Mutating a nanobody against the glycine cleavage system H protein

The starting design is a nanobody modelled against the lipoyl-binding domain of the glycine cleavage system H protein from Leptospira borgpetersenii serovar Hardjo-bovis. All structures and changes in binding here are computed, not measured.

Target sequence: TALIGISDFAQSALGDIVFVDLPKSGKTVKQFETFGTIESVKAAEDLYAPVGGEVIESNSALSKNPGDVNSKPFDSWMIKVK

Starting nanobody: QVQLVESGGGLVQAGGSLRLSCAASGFTIEDQSMRWYRQAPGKEREWVAAIAEVGDESYYADSVKGRFTISRDNAKNTVYLQMNSLKPEDTAVYYCNVRFPGGPTRGISYWGQGTQVTVSA

Predicted structure:
Amino acid sequence: TALIGISDFAQSALGDIVFVDLPKSGKTVKQFETFGTIESVKAAEDLYAPVGGEVIESNSALSKNPGDVNSKPFDSWMIKVK
Amino acid sequence: QVQLVESGGGLVQAGGSLRLSCAASGFTIEDQSMRWYRQAPGKEREWVAAIAEVGDESYYADSVKGRFTISRDNAKNTVYLQMNSLKPEDTAVYYCNVRFPGGPTRGISYWGQGTQVTVSA
């Protein structure tokens, strides 16, 4: 089991984040491939998986507070994989 | 083949309402986050709203919050945008969007042809 967190990604020059698109549990992510998106009004950036696995949980609290990507990058996880 | 077809646009007076539809084929909308964007003439396309694949949570740009509602009907494979209290600055072509992750370089986006919304003063 691995947690993939915000600190696993380079901070990009996206402005205020309005939407964090994370996969449902049960989906398979592949190492070094995209698994989701962080989005602002003007732009979107892909999120890449440092390890592969089946998603067992996505962080719904991050989805409800997408600004946490900007303000708390080291305290938040995105997905848990097995 | 993934397709998105928007409809429901038109001419409406300021303060009025419209409901846009986005009929999807080639995938099940229940399994994907769905988005609405809009583009006014001479402007960049901008994100308007999204409905998440997890929990059906809805998200809105500040410019439309409280006036627009995104929803979906999974049985009809259709996404909606209810637009109330319309303003002239909402005038734009509205596009439905889905994005599929899973590639090594970037996800793949699909867009509809768009539906024109014109709000007169």

Numbering is sequential along each chain, with no antibody scheme. The binder's CDR1, CDR2 and framework Trp47 surround target Phe19, with binder Arg35 pairing with target Asp21 and Glu39. Acidic binder residues face target Lys24, Lys27 and Lys64, while CDR3 runs past target Thr34 to Asp46. Each mutant is made from, and compared with, the reference: the best design so far.

1. How does serine in place of Gly107 in CDR3 affect the thermodynamic favourability of binding? Prediction: It goes up. Serine keeps the backbone hydrogen bond to target Asp46 and adds one through its hydroxyl. That plausibly outweighs the loss of binder Arg99's salt bridge to the same aspartate. This mutant becomes the reference.

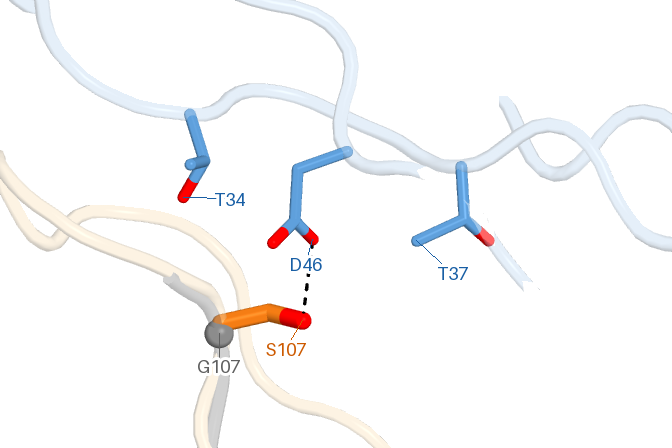
Serine in place of Gly107 near target Thr34, Thr37 and Asp46, with the old side chain gray, the new one orange and target residues blue. Throughout, dashed lines are the polar contacts of just the one model drawn; the text counts only contacts that most of the models share.

2. Is phenylalanine in place of Ala52 in CDR2 favourable or unfavourable for binding? Prediction: Strongly unfavourable. Alanine rests against target Phe19, whereas the mutant has no reliable placement on the target. A large ring may be hard to accommodate without rearranging this close packing.

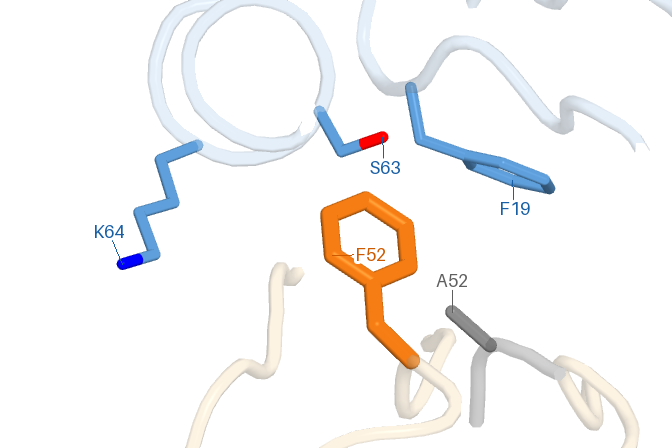
Phenylalanine in place of Ala52, with target Phe19, Ser63 and Lys64.

3. What do phenylalanine in place of Glu30, arginine in place of Glu57, asparagine in place of Arg99 and serine in place of Arg106 together do to affinity? Prediction: They lower it sharply. The original residues, spread over the three CDRs, touch target Lys24, Lys64, Thr37 and, faintly, the area around Asp46. No dependable complex emerges. Arginine might repel target Lys64, but no single mutation can be blamed.

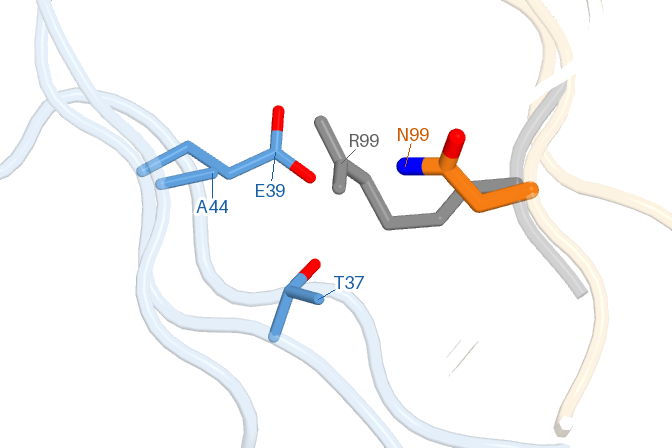
Asparagine in place of Arg99, laid onto the earlier pose, with target Thr37, Glu39 and Ala44.

4. Is proline in place of Ser107 expected to increase affinity? Prediction: No; a decrease is expected. Proline has neither a hydroxyl nor a backbone NH, which probably explains why the hydrogen bonds to target Asp46 vanish. Along the loop, binder Gly103 and Pro104 also lose hold of target Thr34 and Glu33.

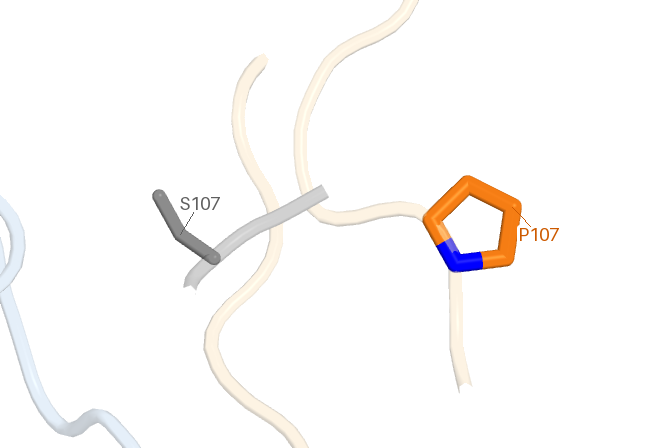
Proline in place of Ser107, with the old binder laid onto the new pose and no target residue near enough to draw.

5. How is the favourability of binding affected by glutamine in place of Arg35 in CDR1? Prediction: It falls steeply. Arginine forms salt bridges with target Asp21 and Glu39, and with shorter, neutral glutamine the binder finds no convincing position. This acidic patch seems to need a positive partner.

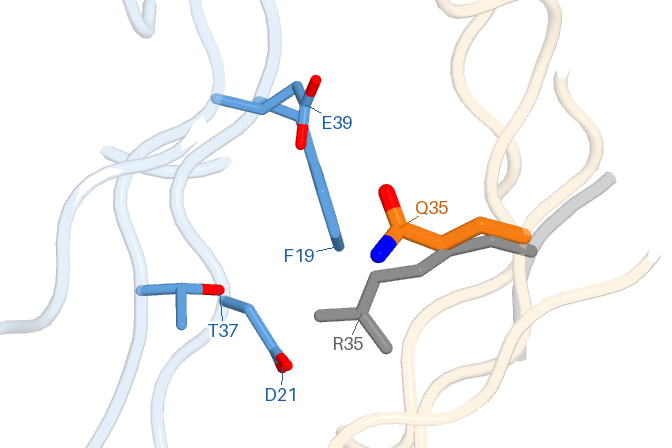
Glutamine in place of Arg35, with target Phe19, Asp21, Thr37 and Glu39.

6. Does asparagine in place of Gly55 in CDR2 favour or disfavour binding? Prediction: It favours binding. Glycine has no stable contact, and asparagine only grazes target Ser60, while binder Tyr59 loses its hydrogen bond to the backbone of target Ser63. These contacts do not explain the gain. The mutant, which retains Ser107, becomes the reference.

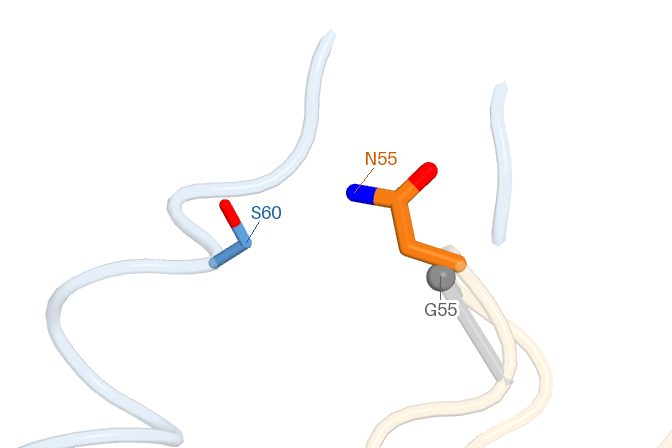
Asparagine in place of Gly55, with target Ser60.

7. What happens to affinity with methionine in place of Ala50, tryptophan in place of Ala52, phenylalanine in place of Pro101 and histidine in place of Gly103? Prediction: It drops. In CDR2, methionine reaches beyond target Phe19 to Asp21, and tryptophan trades Phe19 for target Leu22, Ser60 and Ser63. In CDR3, phenylalanine spreads further and histidine keeps the backbone bonds to target Thr34. However, binder Ser33, Trp47 and Arg99 lose contacts with target Phe19, Glu39 and Thr37, respectively. The combined bulk may disturb the central fit.

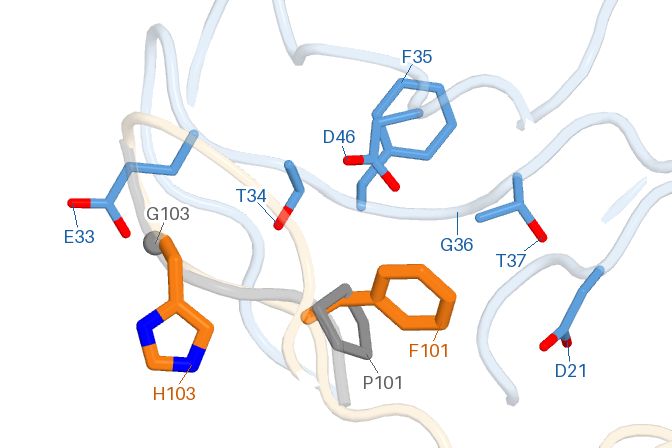
Phenylalanine in place of Pro101 and histidine in place of Gly103, with target Asp21, Glu33 to Thr37 and Asp46.

8. Should aspartate in place of Glu57 in CDR2 increase affinity? Prediction: No; little change is expected. The shorter acid still forms the salt bridge with target Lys64, so either length appears to serve. The reference keeps glutamate.

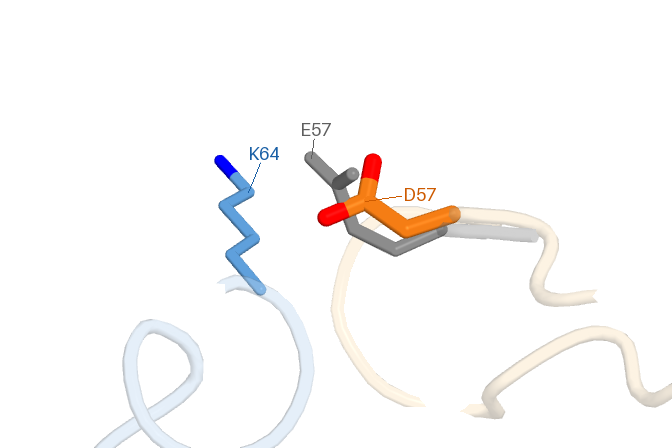
Aspartate in place of Glu57, with target Lys64.

9. How does the favourability of binding respond to phenylalanine in place of Pro101 alone? Prediction: It is essentially unaffected. Proline lies against target Thr34 and Phe35, and phenylalanine also covers target Asp21, Gly36 and Thr37. There is room for the ring, but a nonpolar group may gain little against these largely polar neighbours. The reference stands.

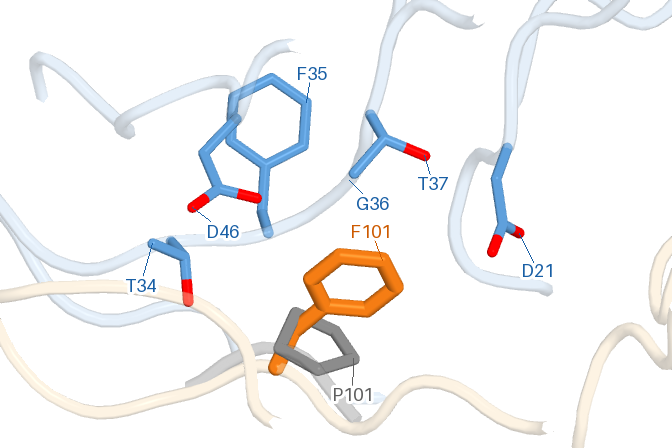
Phenylalanine in place of Pro101, with target Asp21, Thr34 to Thr37 and Asp46.

10. Is aspartate in place of Ser33 in CDR1 favourable or unfavourable? Prediction: Very unfavourable. Serine touches target Phe19 and hydrogen-bonds to target Asp21, while the mutant yields no trustworthy complex. Aspartate would put one negative charge against another, a likely source of repulsion.

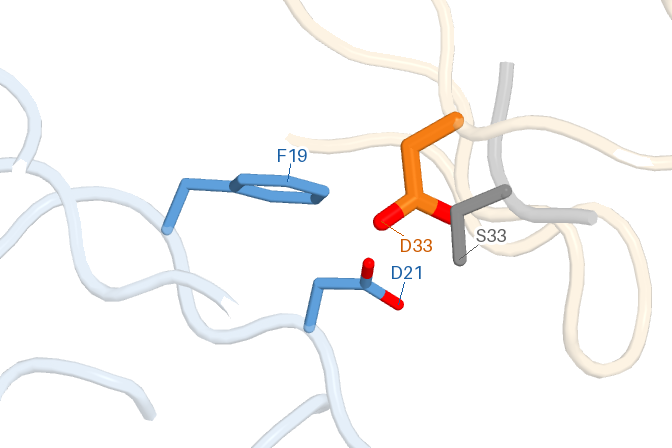
Aspartate in place of Ser33, with target Phe19 and Asp21.

11. What is the effect on affinity of tyrosine in place of Glu53, arginine in place of Pro101, proline in place of Gly103 and glycine in place of Ser107? Prediction: A large fall. The binder no longer settles in a clear orientation. The mutations remove CDR2's acidic partner for target Lys27 and alter CDR3 where it meets target Thr34, Phe35 and Asp46, so several losses may add up.

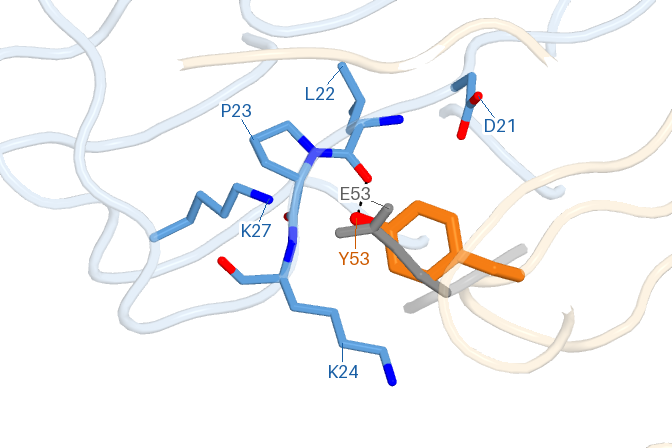
Tyrosine in place of Glu53, with target Asp21 to Lys24 and Lys27.

12. Is tyrosine in place of Glu53, on its own, expected to raise affinity? Prediction: No; a decrease is expected. Tyrosine keeps the packing against target Pro23 and Lys24 and the hydrogen bond to the Lys24 backbone, but cannot form the salt bridge with target Lys27. Binder Glu30 and Asp31 also lose bonds to these lysines. New contacts from binder Val54 and Tyr59, and removal of a negative charge near target Asp21, apparently do not compensate.

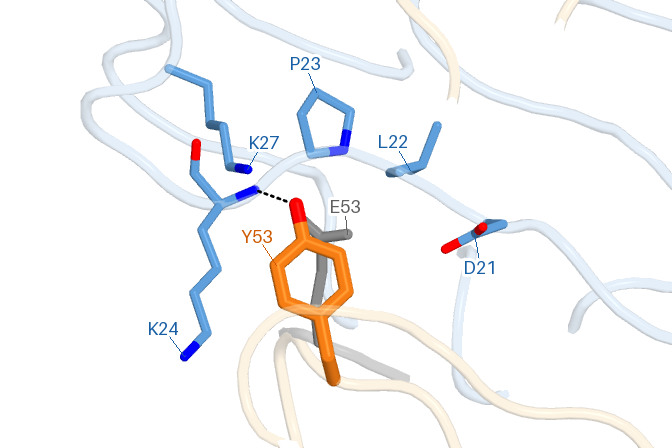
Tyrosine in place of Glu53, with target Asp21, Leu22, Pro23, Lys24 and Lys27.

13. How does tyrosine in place of Pro104 in CDR3 affect the favourability of binding? Prediction: It stays about the same. Tyrosine adds target Phe32 to the existing contact with Glu33, but binder Gly103 and Thr105 give up hydrogen bonds to target Thr34 and Tyr48. The changes may cancel, and proline is retained.

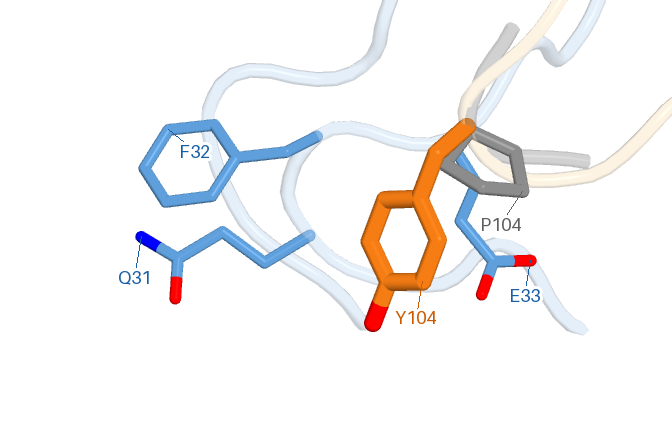
Tyrosine in place of Pro104, with target Gln31, Phe32 and Glu33.

14. Are arginine in place of Glu30, aspartate in place of Glu53, leucine in place of Tyr59 and aspartate in place of Ser107 jointly favourable or unfavourable? Prediction: Strongly unfavourable. Arginine preserves the backbone bond to target Lys24, but Asp53 loses the salt bridge to target Lys27. Leucine keeps target Phe19 while exchanging Ser63 and Lys64 for Pro66. Asp107 replaces hydrogen bonds to target Asp46 with a confrontation of like charges. The acidic substitutions look costly, though this mutant cannot apportion the loss.

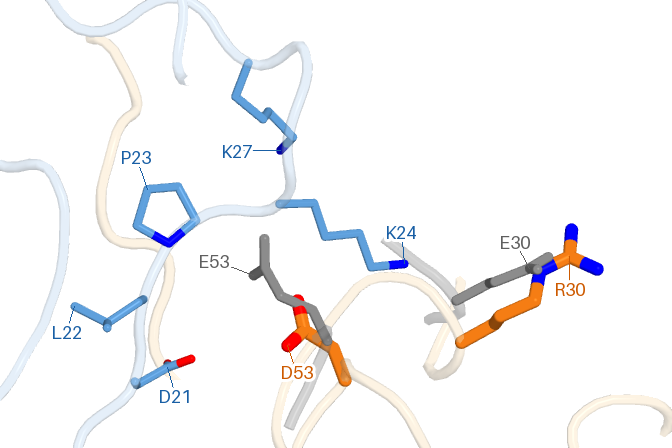
Aspartate in place of Glu53 and arginine in place of Glu30, with target Asp21 to Lys24 and Lys27.

15. What does aspartate in place of Glu53 do to affinity by itself? Prediction: It lowers it. The charge remains near target Asp21, but the salt bridge to target Lys27, the packing against Pro23 and the bond to the Lys24 backbone disappear. Binder Asp31 and Val54 lose contacts too. Taken with the tyrosine result, this suggests that the position needs both glutamate's charge and its reach.

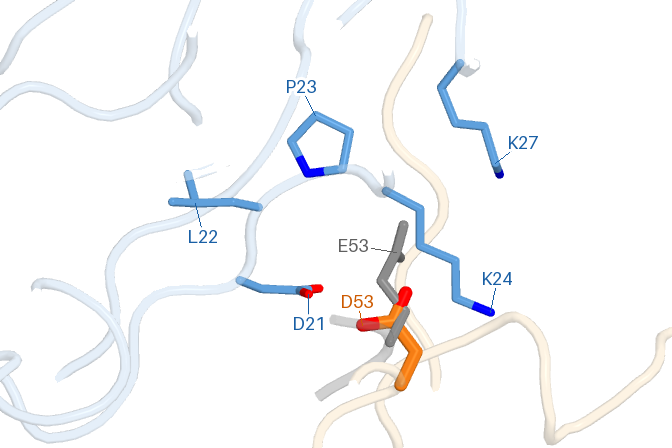
Aspartate in place of Glu53, with target Asp21 to Lys24 and Lys27.

16. Is lysine in place of Arg35 likely to increase affinity? Prediction: No; a decrease is expected. Lysine still pairs with target Asp21 and Glu39, and binder Tyr37 gains a hydrogen bond to Glu39. Yet binder Trp47 loses its own bond to Glu39, and binder Ser33 slips off target Phe19. Charge seems to matter most, since glutamine fares much worse, but arginine's broad, flat tip may organise the neighbours better.

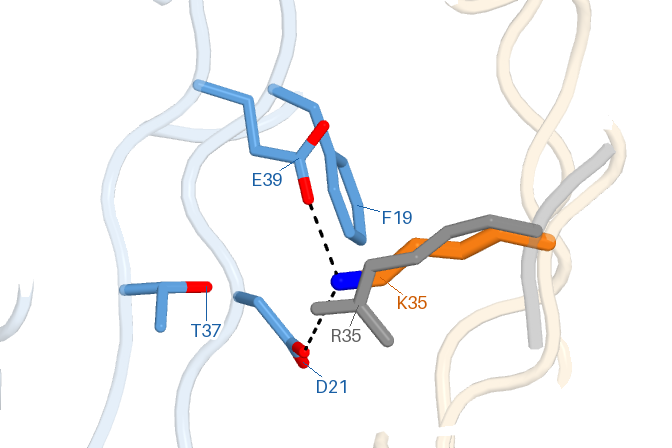
Lysine in place of Arg35, with target Phe19, Asp21, Thr37 and Glu39.

17. How is the favourability of binding affected by proline in place of Gly103 alone? Prediction: It goes down. Glycine's backbone hydrogen-bonds to target Thr34, whereas proline makes no lasting contact. Binder Pro101 and Gly102 also lose contacts along that strand, despite new bonds from binder Arg35 and Tyr59 elsewhere. Histidine preserves the pairing in mutant 7, so proline's constrained backbone and missing NH are the likely problem.

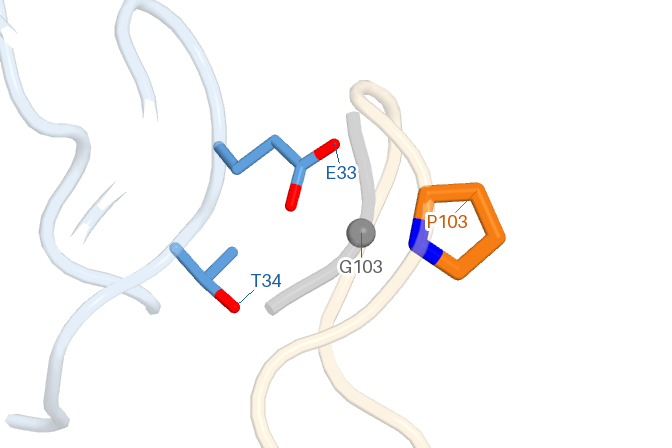
Proline in place of Gly103, with target Glu33 and Thr34.

18. Do tyrosine in place of Asp31, threonine in place of Ala50, lysine in place of Val54 and leucine in place of Gly103 favour or disfavour binding? Prediction: They strongly disfavour it. The original residues contact target Lys24, Lys27, Phe19 and Thr34, and the mutant has no credible binding position. Removing an acid and adding a lysine near target Lys24 could be responsible, but neither mutation is tested alone.

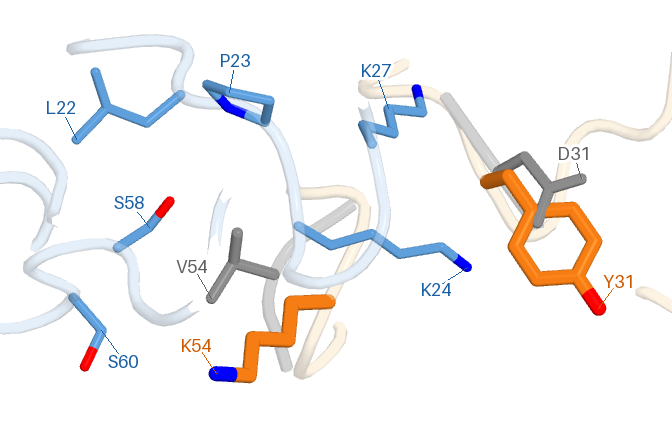
Lysine in place of Val54 and tyrosine in place of Asp31, laid onto the earlier pose, with target Leu22 to Lys24, Lys27, Ser58 and Ser60.

19. What do isoleucine in place of Val54, aspartate in place of Glu57, asparagine in place of Tyr59 and histidine in place of Pro101 do to affinity? Prediction: They raise it. Position 54 shifts from target Lys24 to Ser58, Ser60 and Ser63. Asp57 keeps the salt bridge with target Lys64 and hydrogen-bonds to target Ser63, as binder Asn55 now does. Asn59 gives up packing on target Phe19, Ser63 and Lys64, but bonds to the Ser63 backbone and touches Pro66. His101 covers much the same surface as phenylalanine while hydrogen-bonding to target Asp21 and Thr37. Better polar pairing is a plausible cause, although no mutation can be credited individually, and Asp57 alone is neutral. This mutant becomes the reference.

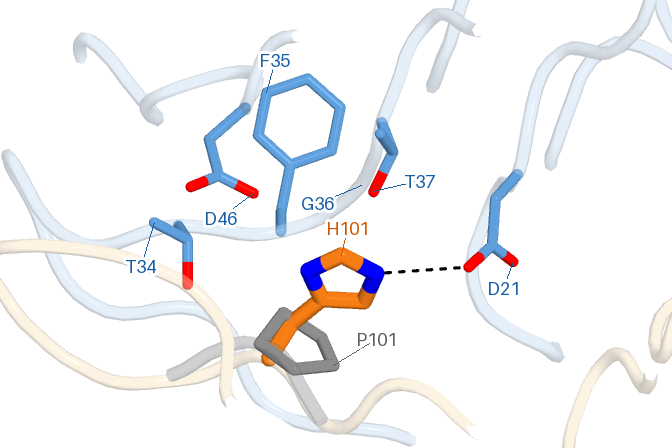
Histidine in place of Pro101, with target Asp21, Thr34 to Thr37 and Asp46.

Mutant 19 is the best design overall, carrying Ile54, Asn55, Asp57, Asn59, His101 and Ser107. It is predicted to bind far better than the starting nanobody, with a confidently modelled interface.

Final nanobody: QVQLVESGGGLVQAGGSLRLSCAASGFTIEDQSMRWYRQAPGKEREWVAAIAEINDDSNYADSVKGRFTISRDNAKNTVYLQMNSLKPEDTAVYYCNVRFHGGPTRSISYWGQGTQVTVSA

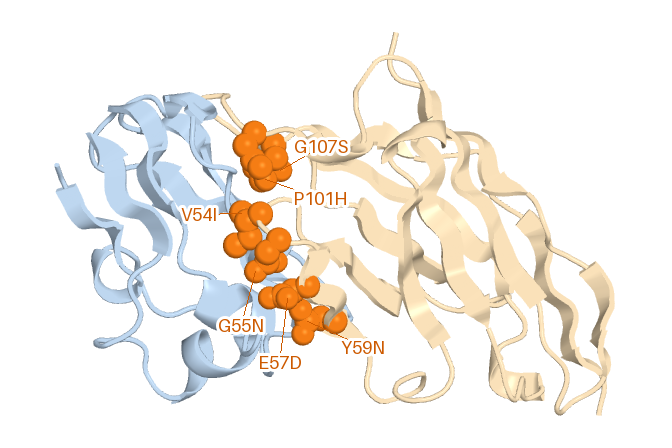
The final complex, with the target pale blue, the binder pale orange and side chains that differ from the start as orange spheres.

What does this target want from a binder? At the centre, the predictions favour small residues at binder positions 33, 50 and 52 around target Phe19, alongside Trp47, with Arg35 meeting target Asp21 and Glu39. Target Lys24 and Lys27 are best served by binder Asp31 and the long acid Glu53, while either acid at binder position 57 suits target Lys64.

In CDR3, they favour a backbone free to pair with target Thr34 at binder positions 102 and 103, and serine at 107 for target Asp46. Binder Asn55 helps for unclear reasons. Ile54, Asp57 and Asn59 around target Ser63, with His101 near target Asp21 and Thr37, are supported only as a set.

The predictions argue against acids facing target Asp21 from binder position 33 or, less certainly, target Asp46 from 107. They also disfavour proline at 103 or 107, a large ring at 52, and the tested replacements for Arg35 and Glu53. Extra aromatic surface at 101 or 104 brings no computed gain by itself.